Side-chain swaps in a nanobody modelled against a bacterial SMI1/KNR4 family protein

The starting design was a 120-residue nanobody modelled against a bacterial SMI1/KNR4 family protein, which it met with all three CDR loops and part of its framework. All structures and outcomes here came from computed predictions of the interface, not from measurements.

Target sequence: MNKDLEAFKEHLSWLIHPSQIDTVSEAEISLSPKFTDTFPILTDLISQARVLNLDIDHQPHRLFSWTNKNHEIFGWLNKTEPDFTSPLPFIEEHRLLLDEIGGIRESFNQPHPSLSNNQEFMFLGSECSLGINDWDDHYEDLCNNENQLPIDFKNFITFVIEANGNATVYDPKTKEVFLFAHDHAFDNVDFLENQPEYTFHTFHNITYFADYVEALAQEWKNELL

Starting nanobody: DVQLVESGGGLVQAGGSLGLSCAASGTISGYFMWGWYRQAPGKQREMVATSLSDDHAIYADSAKGRFTISRDNAKNTVYLQMNSLKPEDTAVYYCNYFVFPGRGGSEKYWGQGTQVTVSS

Numbering runs sequentially along each chain, without an antibody scheme. In CDR3, F98, F100 and P101 gathered around target W135, while R103, S106 and K108 made polar contacts with target E120, D134 and D137, respectively. In CDR1, Y31 lay against target A163 and N164, and M33 against H138. CDR2 residues L52, H56 and I58 met target H182, Y198 and L142, respectively. Binder Y37, M47, Y59 and D61 lined the target helix bearing D141 and N145. Each variant was made from the best design so far, the incumbent, and compared with it.

Within the binder, the Y31F/S106E change greatly decreased predicted affinity. Y31 had rested on target A163 and N164, and S106 had hydrogen-bonded to target D134, but the variant could not be placed reliably. A glutamate beside D134 may have been repelled, although loss of the tyrosine hydroxyl could also have mattered.

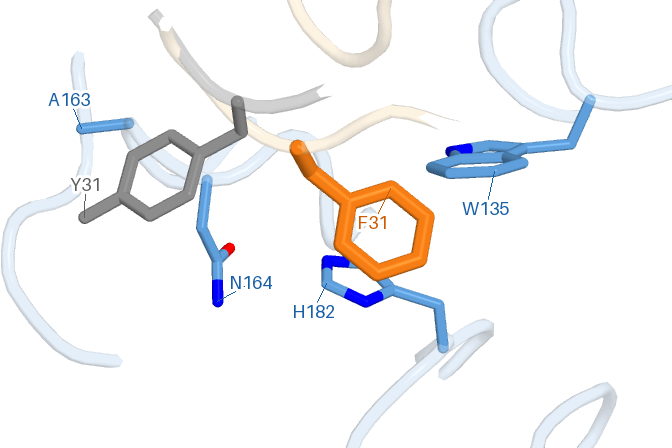
Y31F laid onto the earlier design's pose, with the old side chain gray, the new one orange, and target W135, A163, N164 and H182 blue. Dashes in these pictures mark polar contacts in a single prediction; a bond that most other predictions lack is treated as absent in the text.

S106R/K108R gave a far worse predicted binder. No dependable pose emerged to show what became of the hydrogen bond from S106 to target D134 or the salt bridge from K108 to target D137. Arginine matches these acids in charge, so its bulk or geometry was a likelier obstacle.

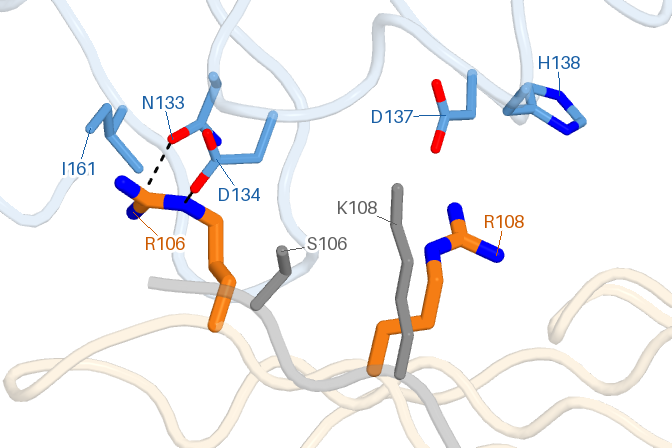
S106R/K108R with target N133, D134, D137 and H138.

Following F32H, the nanobody was predicted to bind more strongly, and this variant became the incumbent. Neither residue at this CDR1 position touched the target consistently. Its neighbours changed, however: Y31 left target A163 and hydrogen-bonded to H182, and M33 reached target W135. In CDR3, F100 lost target H182 and P101 lost target N133. The smaller, more polar ring probably acted indirectly, by altering how CDR1 sat.

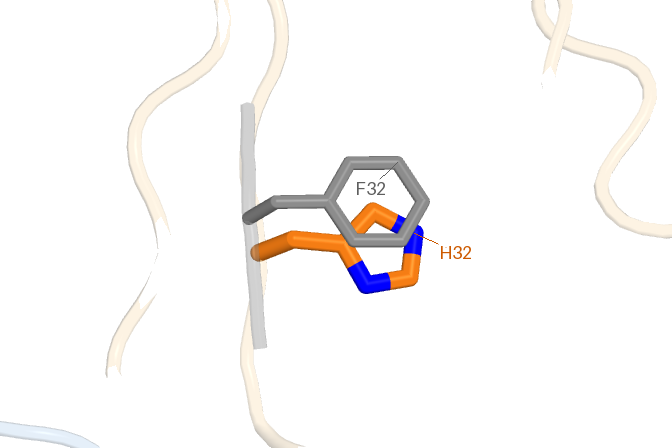
F32H, with no target residue near enough to be drawn.

With Y31D/F98L/F100Y/S106K, the binder was expected to bind far less tightly. In the incumbent, the three aromatic residues had covered target D134, W135, N164, G165 and H182, and S106 had bonded to D134. The variant had no trustworthy pose. Removing two rings plausibly cost packing, but no single swap could be blamed.

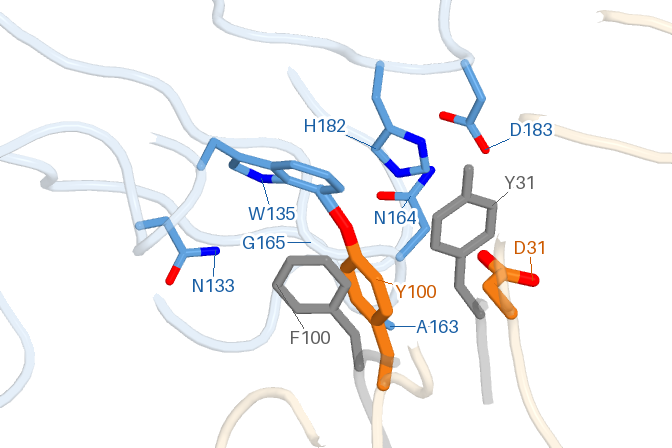
F100Y and Y31D with target W135, N164, G165, H182 and D183.

Against the target, the F100L/G102A variant was predicted to perform far worse than the incumbent. F100 had lain across target W135, N164 and G165, whereas G102 only grazed target E120. The new contacts could not be established. Leucine lacks a flat aromatic face and alanine restricts the backbone more than glycine does, so either might have unsettled CDR3.

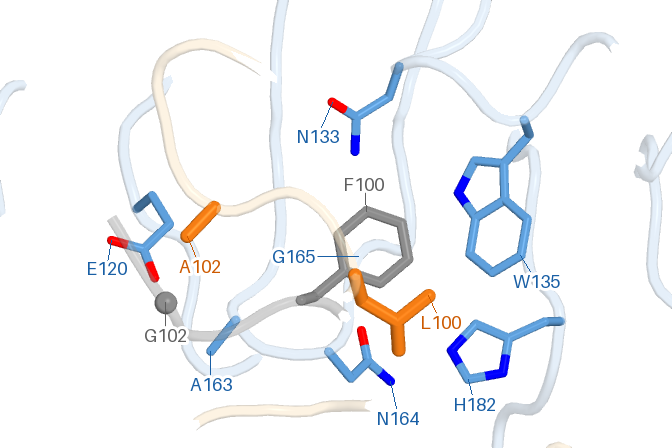
F100L/G102A with target E120, W135, N164 and G165.

After M33L/L52Y/D54S/H56R, the modelled binder held the target more tightly than the incumbent did, and all four swaps were carried forward. L33 preserved the contacts with target W135 and H138. Where L52 had by now only brushed target H138 and H182, Y52 hydrogen-bonded to the first and lay against the second. R56 kept target Y198 and added a hydrogen bond to the H182 backbone. S54 just reached target D183, where D54 had made no lasting contact, and binder T50 settled against H138. Longer hydrogen-bond donors and removal of an acid near D183 may both have helped.

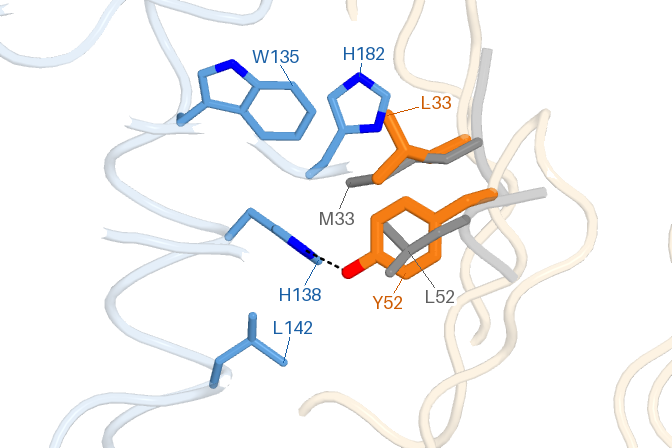
M33L and L52Y with target W135, H138, L142 and H182.

The S53A/D55G change in CDR2 increased the binder's computed affinity and was kept. Neither original residue had a stable target contact; afterwards A53 skimmed target D183 and G55 still had none. Between them, however, S54 now hydrogen-bonded to D183 through both backbone and side chain. Y52 also met D183, while L33 lost target H138. A flexible glycine, or one less negative charge, may have let the loop approach this acid.

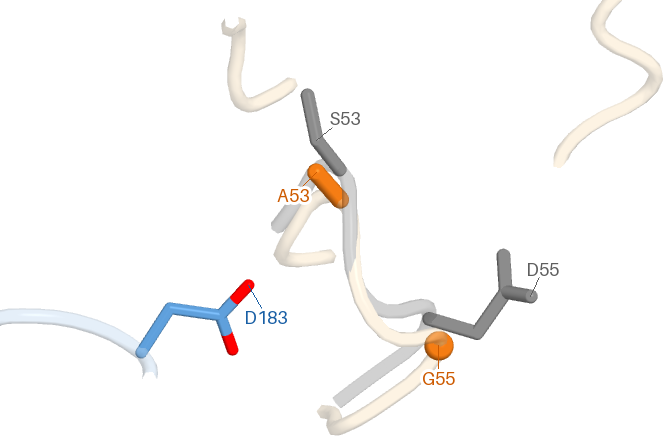
S53A/D55G with target D183.

S106F made a much worse binder in the prediction. The CDR3 serine's hydrogen bond to target D134 gave way to simple contact with a phenyl ring, which cannot donate such a bond. Binder Y52, S54 and R56 also lost interactions with target D183, including a salt bridge that R56 had acquired. This lone swap suggested that position 106 needed a small polar side chain, consistent with the earlier glutamate, arginine and lysine variants.

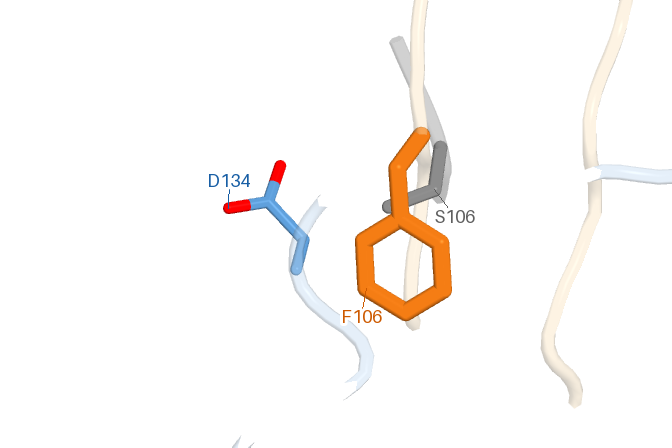
S106F with target D134.

Following L33P/R56H, predicted binding was much weaker. P33 touched target H182 instead of W135. H56 stayed against target Y198 and hydrogen-bonded to D183, but lacked the arginine's salt bridge and its bond to the H182 backbone. Binder Y59 and D61 also lost their backbone bonds to target N145. Either the missing charge or proline's constraint on CDR1 could have been responsible.

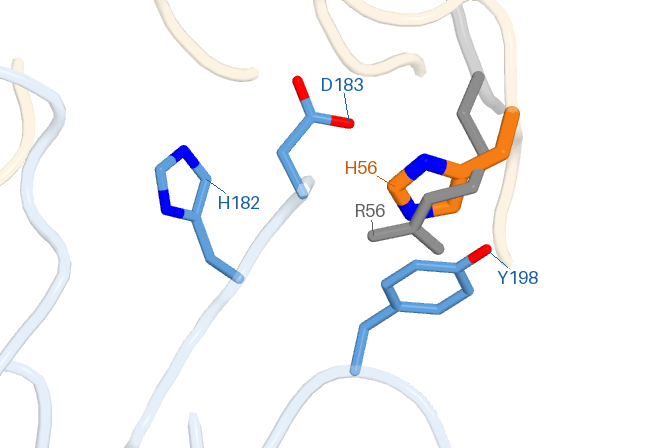
R56H with target H182, D183 and Y198.

With Y31I/F100M, the nanobody was expected to bind much less tightly. I31 retained target N164 but not A163, and M100 kept target W135 and G165 while trading N164 for N133. Binder R103 switched its salt bridge from target E106 to E120, and S54 lost its backbone bond to target D183. Both replacements were hydrophobic, suggesting that ring shape mattered at one or both positions.

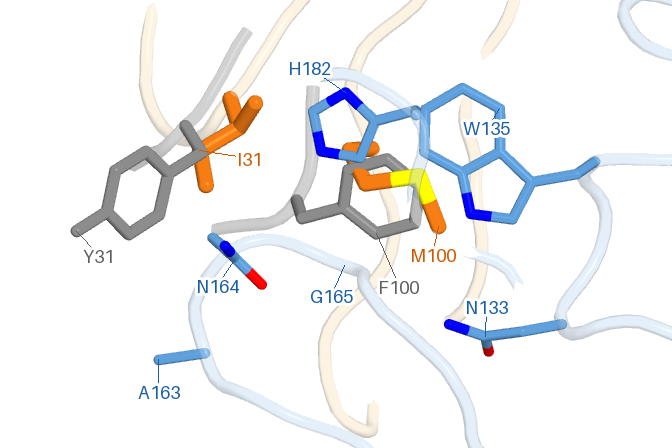
Y31I/F100M with target N133, W135, A163, N164 and G165.

The F98W/R103L variant performed worse against the target than the incumbent in the computation. W98 kept the contacts with target D134 and W135 and added H138. L103 retained its own backbone bond to target E120, but lost the arginine's other contacts there and its salt bridge to E106. The bridge from binder K108 to target D137 disappeared too. Extra aromatic surface apparently did not offset the lost charge pairing.

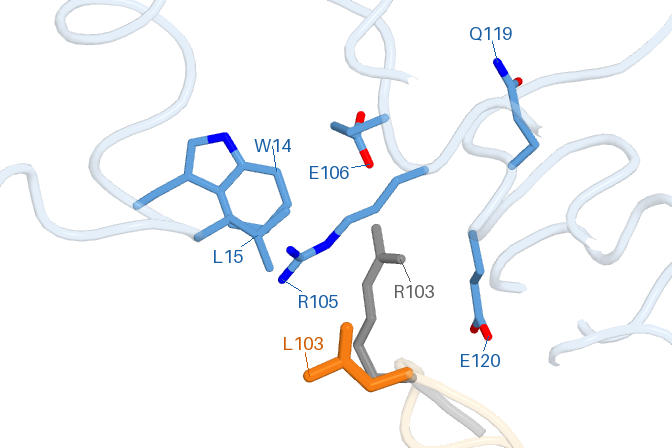
R103L with target W14, L15, R105, E106, Q119 and E120.

After Y31D/F98V, the binder was predicted to hold on far more loosely than the incumbent. D31 kept target N164 but lost A163, and V98 made no sustained contact where F98 had met target D134 and W135. The nanobody shifted, bringing R103 to target E127 and breaking several CDR2 contacts with D183. Valine was probably too short, and aspartate may have been unwelcome on this acidic surface.

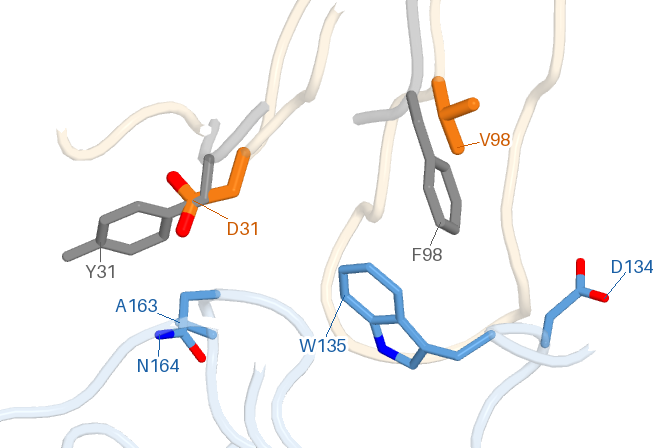
Y31D/F98V with target D134, W135, A163 and N164.

Within the binder, L33Q/Y52F/S54T/I58F sharply decreased modelled affinity. Q33, T54 and F58 kept their predecessors' target partners, W135, D183 and L142, respectively. F52 still met target H182 and D183 and touched H138, but had no hydroxyl to bond with it. Binder M47 and Y59 lost contacts with target N145, and T50 with H138. The missing hydroxyl was one plausible cause, although the largely preserved local contacts did not readily explain so large a fall.

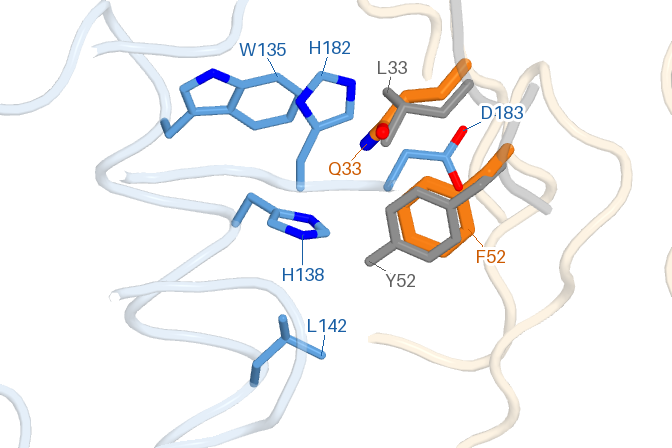
Y52F and L33Q with target W135, H138, L142, H182 and D183.

L33F/Y59H/F98L/G102D yielded a far poorer predicted binder. F33 added target H182 to its W135 contact, but L98 lost target D134 and H59 lost the backbone bond to target N145. D102 placed a negative charge beside target E120, which glycine had scarcely touched. Repulsion there may have compounded the reduced packing at position 98.

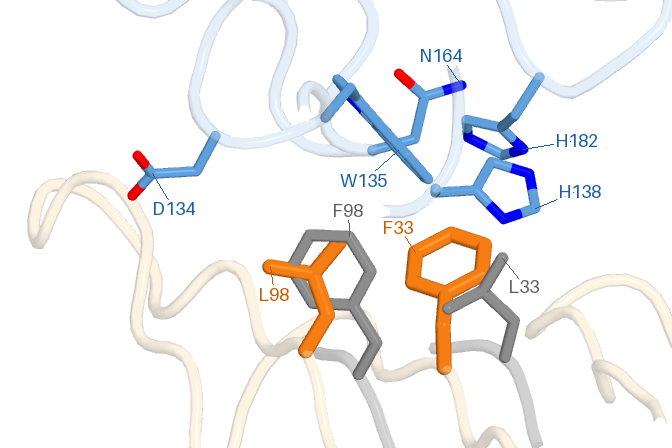
L33F and F98L with target D134, W135, H138, N164 and H182.

Following I58T/P101L, the nanobody was computed to bind more strongly, and the variant became the incumbent. T58 only grazed target L142, against which isoleucine had rested. P101 no longer had a persistent target contact, and L101 made none. Binder M47, Y59 and D61 let go of target N145, while M47 and Y52 gained packing against H138. Closer seating around H138 may have helped, but the swapped residues' own contacts did not explain the gain.

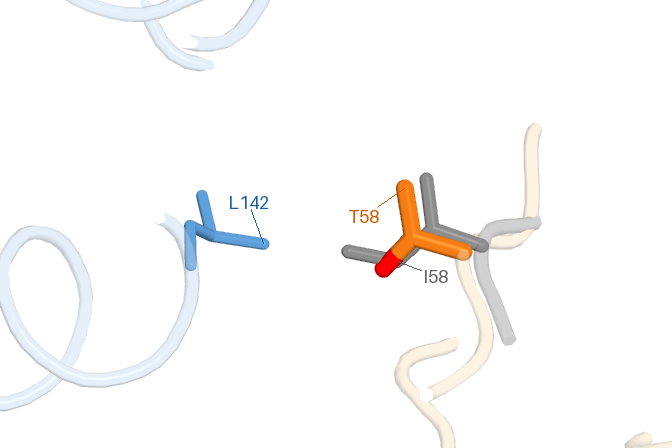
I58T with target L142.

With Y31K/Y52F, the binder was expected to bind far less tightly. Y31 had hydrogen-bonded to target D183 and Y52 to target H138, and both rings had lain against H182 and D183. The variant could not be positioned with confidence. Losing both hydroxyls and one ring probably undermined this patch, despite lysine's complementary charge.

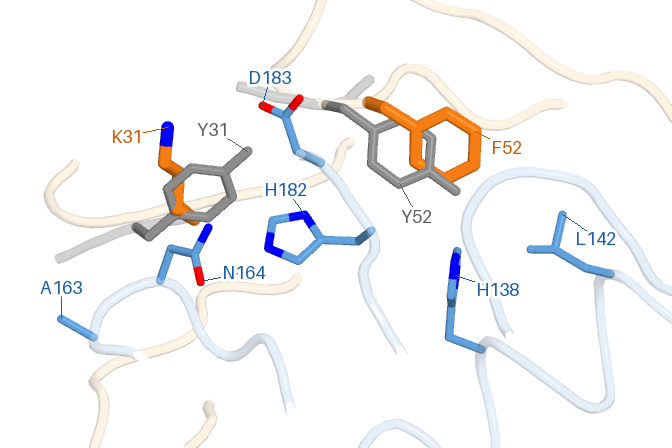
Y31K/Y52F with target H138, N164, H182 and D183.

The best design overall carried F32H/M33L/L52Y/S53A/D54S/D55G/H56R/I58T/P101L. It had a confidently modelled interface and was predicted to bind far better than the starting nanobody.

Final nanobody: DVQLVESGGGLVQAGGSLGLSCAASGTISGYHLWGWYRQAPGKQREMVATSYASGRATYADSAKGRFTISRDNAKNTVYLQMNSLKPEDTAVYYCNYFVFLGRGGSEKYWGQGTQVTVSS

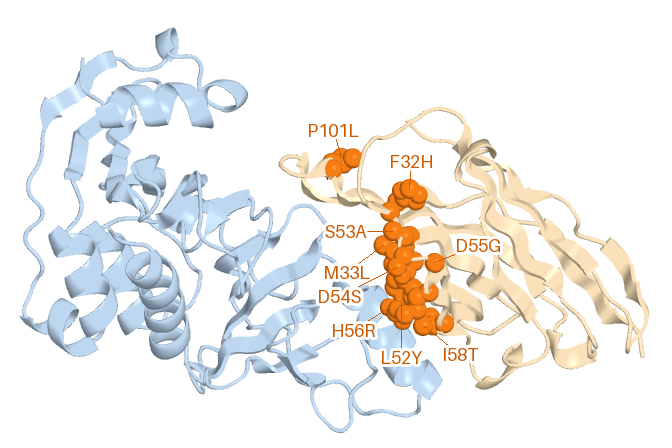
The final complex, with the target pale blue, the binder pale orange and side chains that differ from the start as orange spheres.

The predictions favored a binder that set aromatic rings against target W135, H138 and H182 and met the surrounding acids with hydrogen-bond donors and positive charges. In CDR3, this meant F98 and F100 on target W135, supported by L33 from CDR1, with R103 at target E106 and E120, a small S106 at D134, and K108 at D137. Around target H138, H182 and D183, they favored tyrosines at binder positions 31 and 52, a small hydroxyl at 54 and arginine at 56. Histidine at 32 appeared to help indirectly, whereas contacts with target N145 were dispensable in the final design.

The predictions disfavored large side chains at binder position 106, as well as variants that replaced Y31, Y52, F98 or F100, removed the arginine at 56 or 103, or introduced acids at 31, 102 or 106. Only F32H and S106F were tested alone, so the other preferences were inferred from contacts and combined swaps.